# Side-chain replacements in a minibinder against an MgtE domain

The target was the magnesium transporter MgtE intracellular domain-containing protein from Bacilli bacterium.

Target sequence: MDIKKIIPFLDDESLNLLVDKALEGKISESELVYALPFLSQEHITKVYQAIVEKRITFKIEVLLPFMSEALVEDLYSKVINKETDIIDEAVILPFLKPDKIKSMFINYINKL

Starting binder: SNNRELLKLLADFLIGAMALAENGSKEERDEFIKEIEEIEEEIKDDMDEEDKRIFEAMKLYIKKVLQ

All structures and binding effects described here were computed, and none was measured.

## Round 1: L7K and I15V

Together, L7K and I15V were predicted to boost binding greatly. In the binder's first helix, Lys7 kept leucine's contact with target Phe66 but left Pro37, while the smaller Val15 retained Val33 and Tyr34 and gave up Ser30. Binder Ile54 and Met58 also gained target Phe95, so the benefit may have come from better seating overall. This design became the reference.

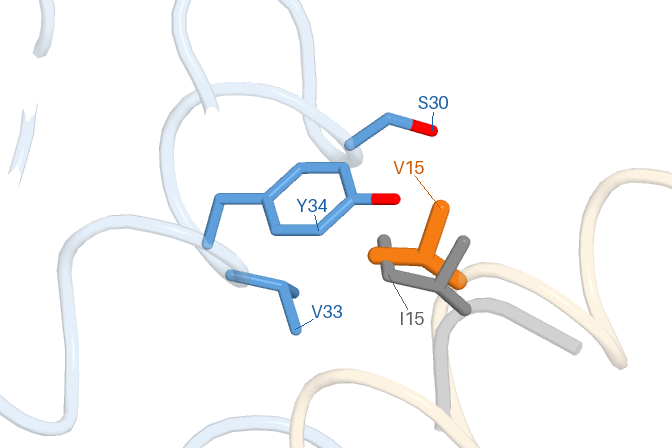
I15V beside target Ser30, Val33 and Tyr34, with the old side chain gray, the new one orange and target residues blue. The close-ups each come from a single predicted structure, whose polar contacts are dashed; the text counts only contacts that most of the models share.

## Round 2: V65E

V65E was predicted to be advantageous. Valine, near the end of the binder's third helix, had made no steady contact, whereas glutamate just reached target Lys59. Attraction between opposite charges was a plausible reason, and Glu65 joined the reference.

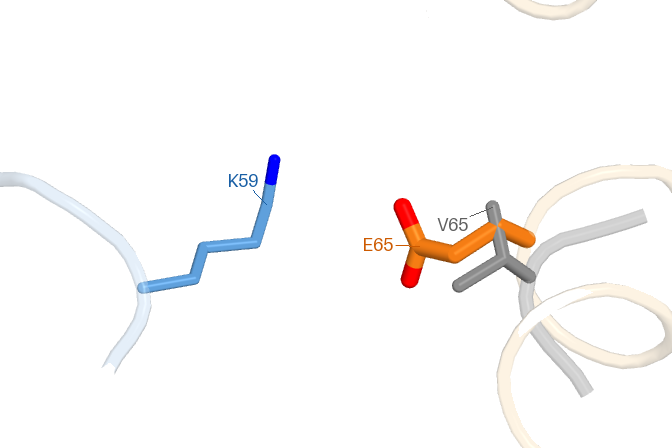
V65E near target Lys59.

## Round 3: R4E, K7I and A57Q

With R4E, K7I and A57Q, the design was far less likely to bind, by the model. Binder Arg4 had grazed target Pro37, Lys7 had rested on Phe66, and Ala57 had lain against Pro94 and Phe95. The variant could not be placed reliably on the target, so no single replacement could be blamed. The reference stood.

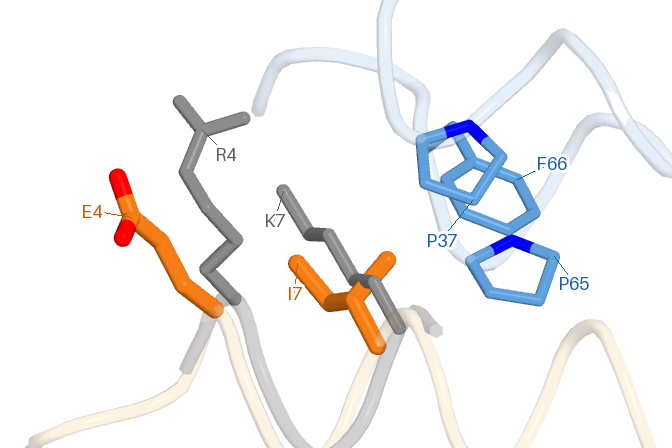
K7I and R4E with target Pro37, Pro65 and Phe66.

## Round 4: K7A and D12T

The pair K7A and D12T was predicted to be severely damaging and was dropped. Alanine removed most of the side chain that had met target Phe66, and threonine removed a negative charge near target Tyr34. Either might have mattered, but the binding arrangement was too uncertain to tell.

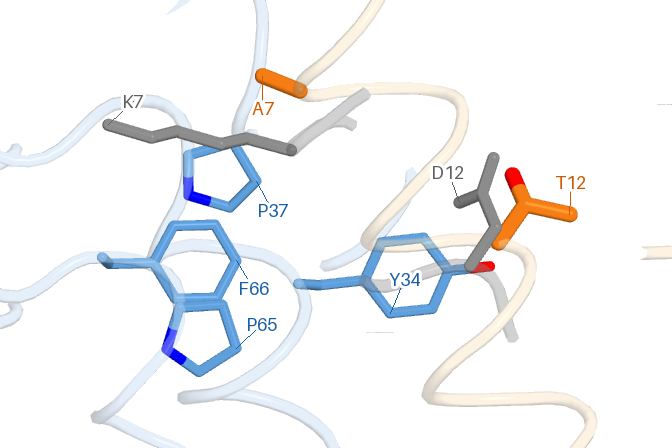
K7A and D12T with target Tyr34, Pro37, Pro65 and Phe66.

## Round 5: K8I, L60E and K64M

K8I, L60E and K64M made binding more likely, by the model, and all were carried forward. Binder Ile8 lay against target Pro37 and Phe38 as lysine had, perhaps suiting those nonpolar rings better. Positions 60 and 64 made no steady contact before or after. Binder Lys7 also gained target Pro37, and Val15 gained Ser30, but the individual contributions remained unresolved.

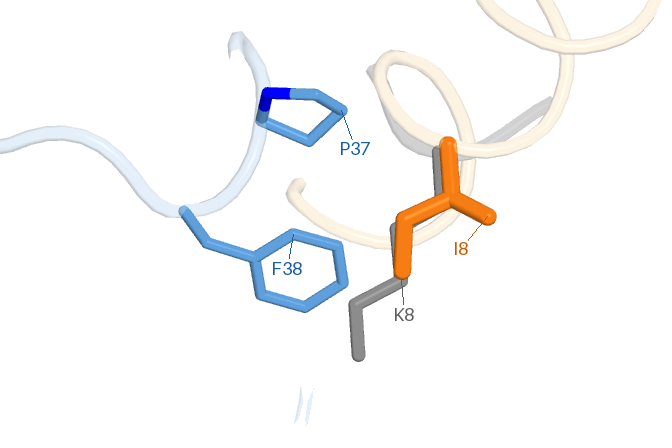
K8I beside target Pro37 and Phe38.

## Round 6: A57G and M58V

A57G with M58V was predicted to be tolerated, without gain. In the third helix, Gly57 only brushed target Pro94 and Phe95, where alanine had packed, while Val58 preserved methionine's contacts with Pro65 and Phe95. Smaller side chains apparently sufficed here. The reference was unchanged.

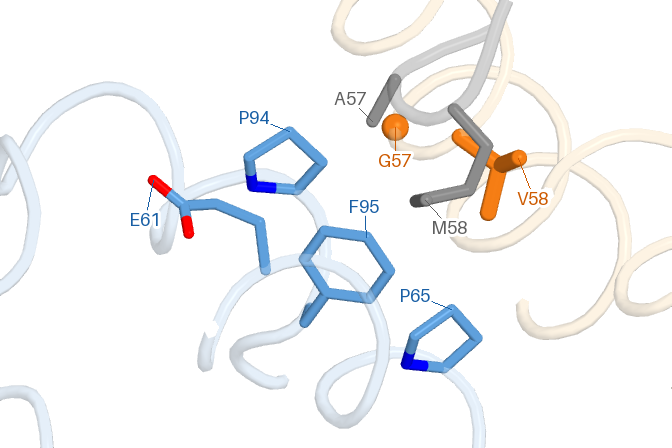
M58V and A57G with target Glu61, Pro65, Pro94 and Phe95.

## Round 7: D12N

The single replacement D12N was predicted to diminish binding. In the reference, binder Asp12 had formed a salt bridge with target Lys4, whereas asparagine merely grazed Tyr34. Because the two side chains are similar in size, the lost charge was the likely cause. Asp12 was kept.

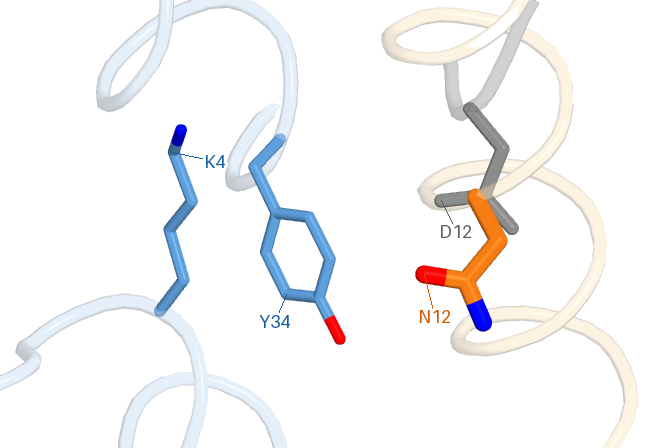
D12N near target Lys4 and Tyr34.

## Round 8: L14A, V15I, E50Q and E65V

Combining L14A, V15I, E50Q and E65V was predicted to be very damaging. Binder Ala14 hardly reached target Val33 and Val62, which leucine had covered, and Ile15 lacked valine's contact with Ser30. Removing the binder's charges at 50 and 65 broke salt bridges to target Lys97 and Lys59, respectively. These losses probably added up, and the set was discarded.

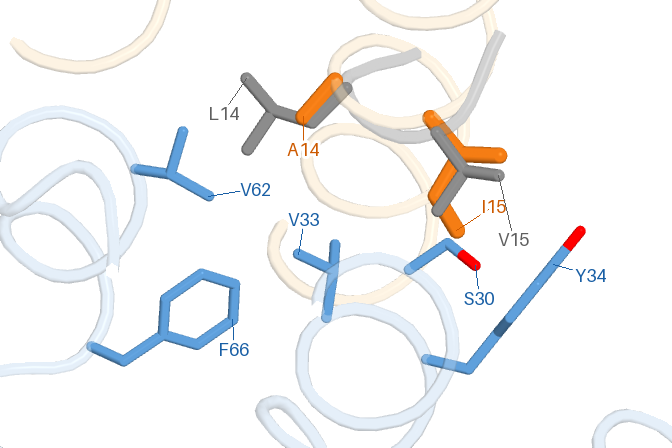
V15I and L14A with target Ser30, Val33, Tyr34, Val62 and Phe66.

## Round 9: I36V, A57G and M58V

I36V, A57G and M58V left predicted binding about the same. Position 36, in the binder's second helix, stayed clear of the target. Gly57 again made only glancing contact, and Val58 kept target Pro65 while trading Phe95 for Phe66. One nonpolar contact seemed to substitute for another, and the reference stayed.

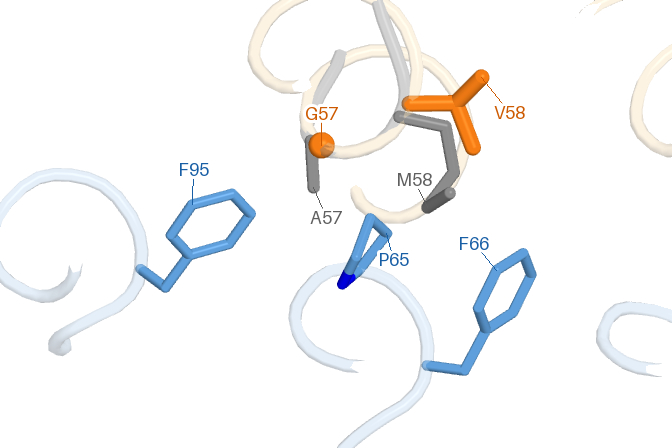
M58V and A57G with target Pro65, Phe66 and Phe95, the old binder laid onto the new pose.

## Round 10: R4M and D12F

A design carrying R4M and D12F was less likely to bind, by the model, and was set aside. Binder Met4 still touched target Pro37 but lacked arginine's hydrogen bond to its backbone. Phe12 met target Tyr34 at the expense of the Lys4 salt bridge. As round 7 had suggested, contact with Tyr34 seemed a poor exchange for that charge pair.

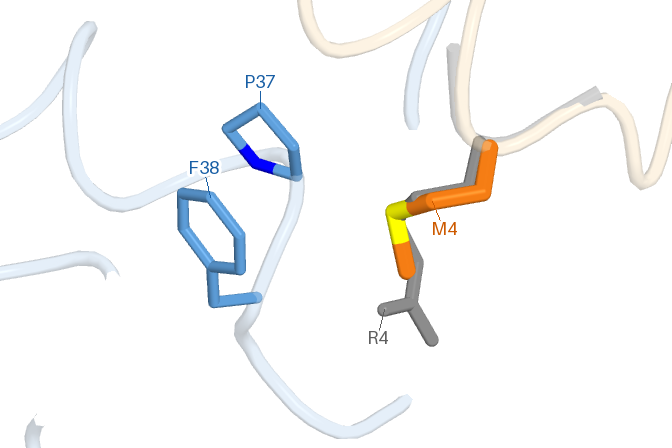
R4M near target Pro37 and Phe38.

## Round 11: F55Y, A57G, M58V and E60I

Together, F55Y, A57G, M58V and E60I were predicted to boost binding, giving a new reference. The binder shifted, and Ile60 settled on target Pro94 and Phe95, where glutamate had made no steady contact. Gly57 skimmed target Pro65 and Phe95, Val58 met Pro65 and Phe66, and Tyr55, like phenylalanine, stayed off the target. Binder Arg4 gained target Pro8 and Phe9, including a hydrogen bond to the Pro8 backbone, although Lys7, Ile8 and Ala11 lost some packing.

Since A57G and M58V had twice been neutral, the new nonpolar contact at 60 was an attractive explanation, but no variant isolated it.

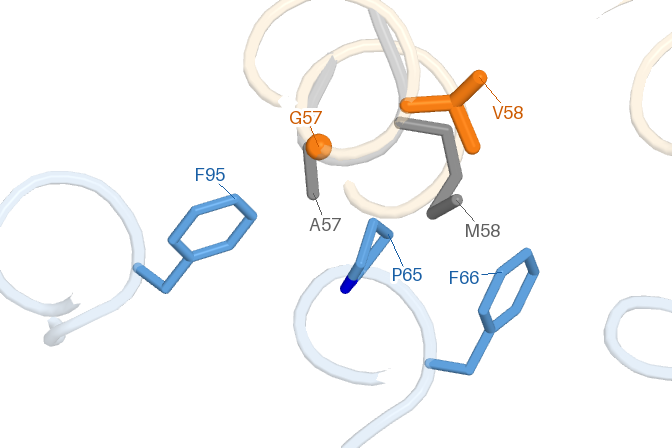
M58V and A57G beside target Pro65, Phe66 and Phe95, with the old binder superimposed on the new pose.

## Round 12: G57F

G57F was predicted to diminish binding sharply. Unlike glycine, the ring pressed against target Glu61, Val62, Pro65 and Phe95. However, the binder's first helix rearranged its contacts, with Ile8 losing target Phe38, Leu10 losing Pro37 and Met18 losing Ser30. The added bulk probably disturbed the fit of the whole binder, so Gly57 remained.

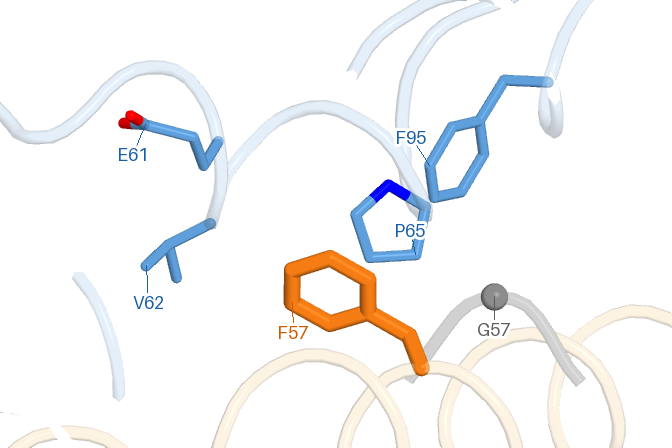
G57F among target Glu61, Val62, Pro65 and Phe95.

## Round 13: I54V

The model predicted I54V to be tolerated. Both side chains rested on target Phe66, suggesting that isoleucine's extra carbon was dispensable. With no clear gain, the reference kept Ile54.

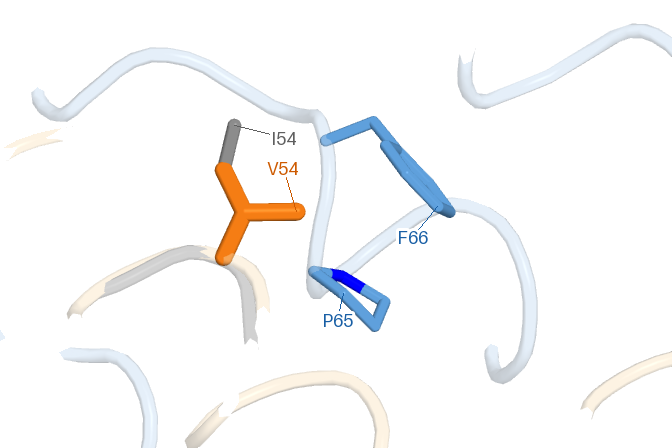
I54V beside target Pro65 and Phe66.

## Round 14: V15I

Restoring isoleucine with V15I had little predicted effect. Binder Ile15 kept valine's contact with target Tyr34 and added Ser30. Either branched residue seemed to fit this pose, a reason not to credit I15V alone for round 1. Val15 stayed.

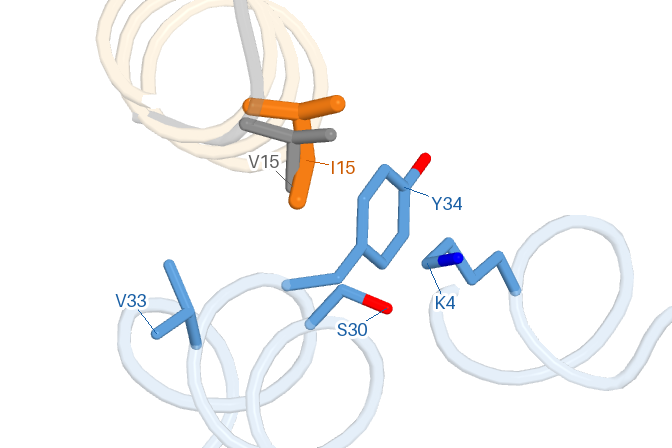
V15I with target Lys4, Ser30, Val33 and Tyr34.

## Round 15: A11V, R53A, I54L and E65D

A11V, R53A, I54L and E65D together made binding much less likely, by the model. Binder Val11 still met target Tyr34 and Pro37, and Leu54 still met Phe66. Ala53 lost arginine's faint contacts with target Pro65 and Met67. The shorter Asp65 lost the salt bridge to target Lys59, which paired with binder Glu22 instead.

Binder Ile8 also left target Phe38, and Val58 left Pro65. Crowding at position 11 was one possible cause, untested on its own. None of these replacements was kept.

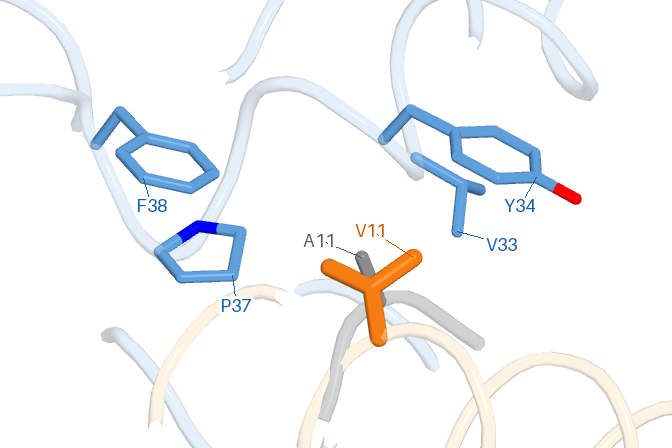
A11V with target Val33, Tyr34, Pro37 and Phe38.

## Round 16: V58Y

V58Y was predicted to be strongly damaging. Valine had nestled against target Pro65 and Phe66, but tyrosine only brushed Phe95. The binder moved, and its Arg4 lost target Pro8 and Phe9. This site had accepted methionine and valine, so the rigid ring was probably too bulky. Val58 was retained.

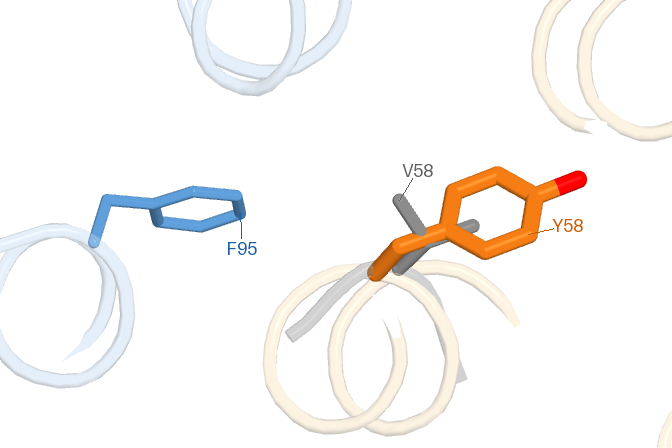
V58Y near target Phe95, with the old binder laid onto the new pose.

## Round 17: Y61E

Y61E was predicted to be tolerated, with no real advantage. The binder's new glutamate touched target Glu61 and Val62 just as tyrosine had, despite bringing like charges together. An aromatic ring appeared unnecessary here, though the reference kept it.

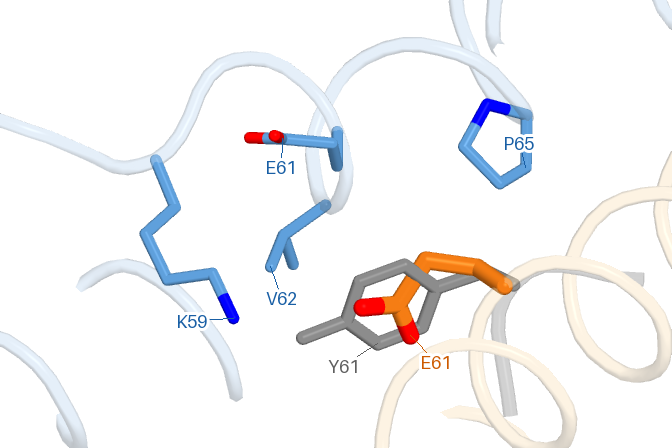
Binder Y61E with target Lys59, Glu61, Val62 and Pro65.

## Round 18: L10F, Y61H, M64S and E65Q

Predicted binding barely changed with L10F, Y61H, M64S and E65Q. Binder Phe10 preserved contact with target Pro37, and His61 with target Glu61 and Val62. Ser64 lost methionine's packing on target Glu61 and Val91, and Gln65 lost the Lys59 salt bridge. Those contacts were either dispensable in this pose or offset by the other replacements. The reference held.

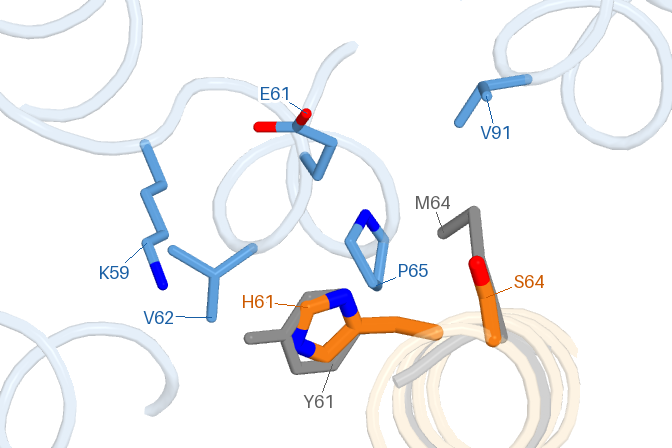
Y61H and M64S with target Lys59, Glu61, Val62, Pro65 and Val91.

## What the target wants from a binder

The best design came from round 11. It had a confidently modelled interface and was predicted to be far more likely to bind than the starting binder.

Final binder: SNNRELKILLADFLVGAMALAENGSKEERDEFIKEIEEIEEEIKDDMDEEDKRIYEGVKIYIKMELQ

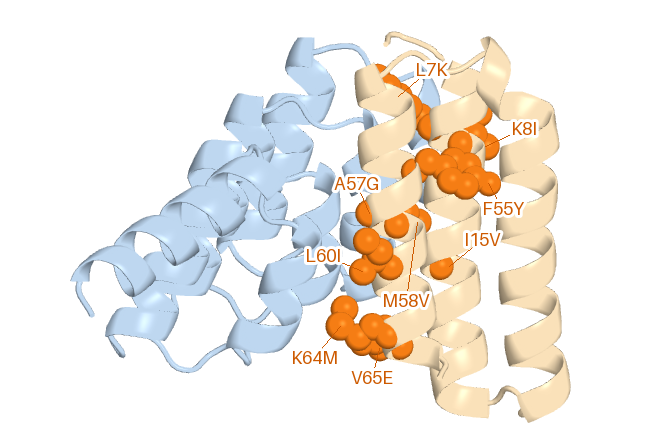
The final complex, with the target pale blue, the binder pale orange and side chains that differ from the start as orange spheres.

The predictions favored a largely nonpolar face built from two helices. On the binder's first helix, Lys7, Ile8, Leu10, Ala11, Leu14, Val15 and Met18 covered the target surface around Val33, Tyr34, Pro37 and Phe38. On the third, Ile54 and Val58 met target Phe66, with Val58 also on Pro65, and Ile60 covered Pro94 and Phe95. Modest aliphatic side chains suited binder positions 15, 54, 58 and 60, and glycine or alanine suited 57, while 61 accepted varied chemistry.

Around this face, the predictions favored Asp12 near target Lys4, although that salt bridge was not among the final design's main contacts. Glu65 near target Lys59 appeared helpful but not essential, and binder Arg4 supplied a hydrogen bond to the target backbone.

The clearest things to avoid were aromatic bulk at binder positions 57 and 58 and loss of the charge at 12. Shrinking Lys7 or Leu14 and enlarging Ala11 were also suspect, but were tried only alongside other replacements.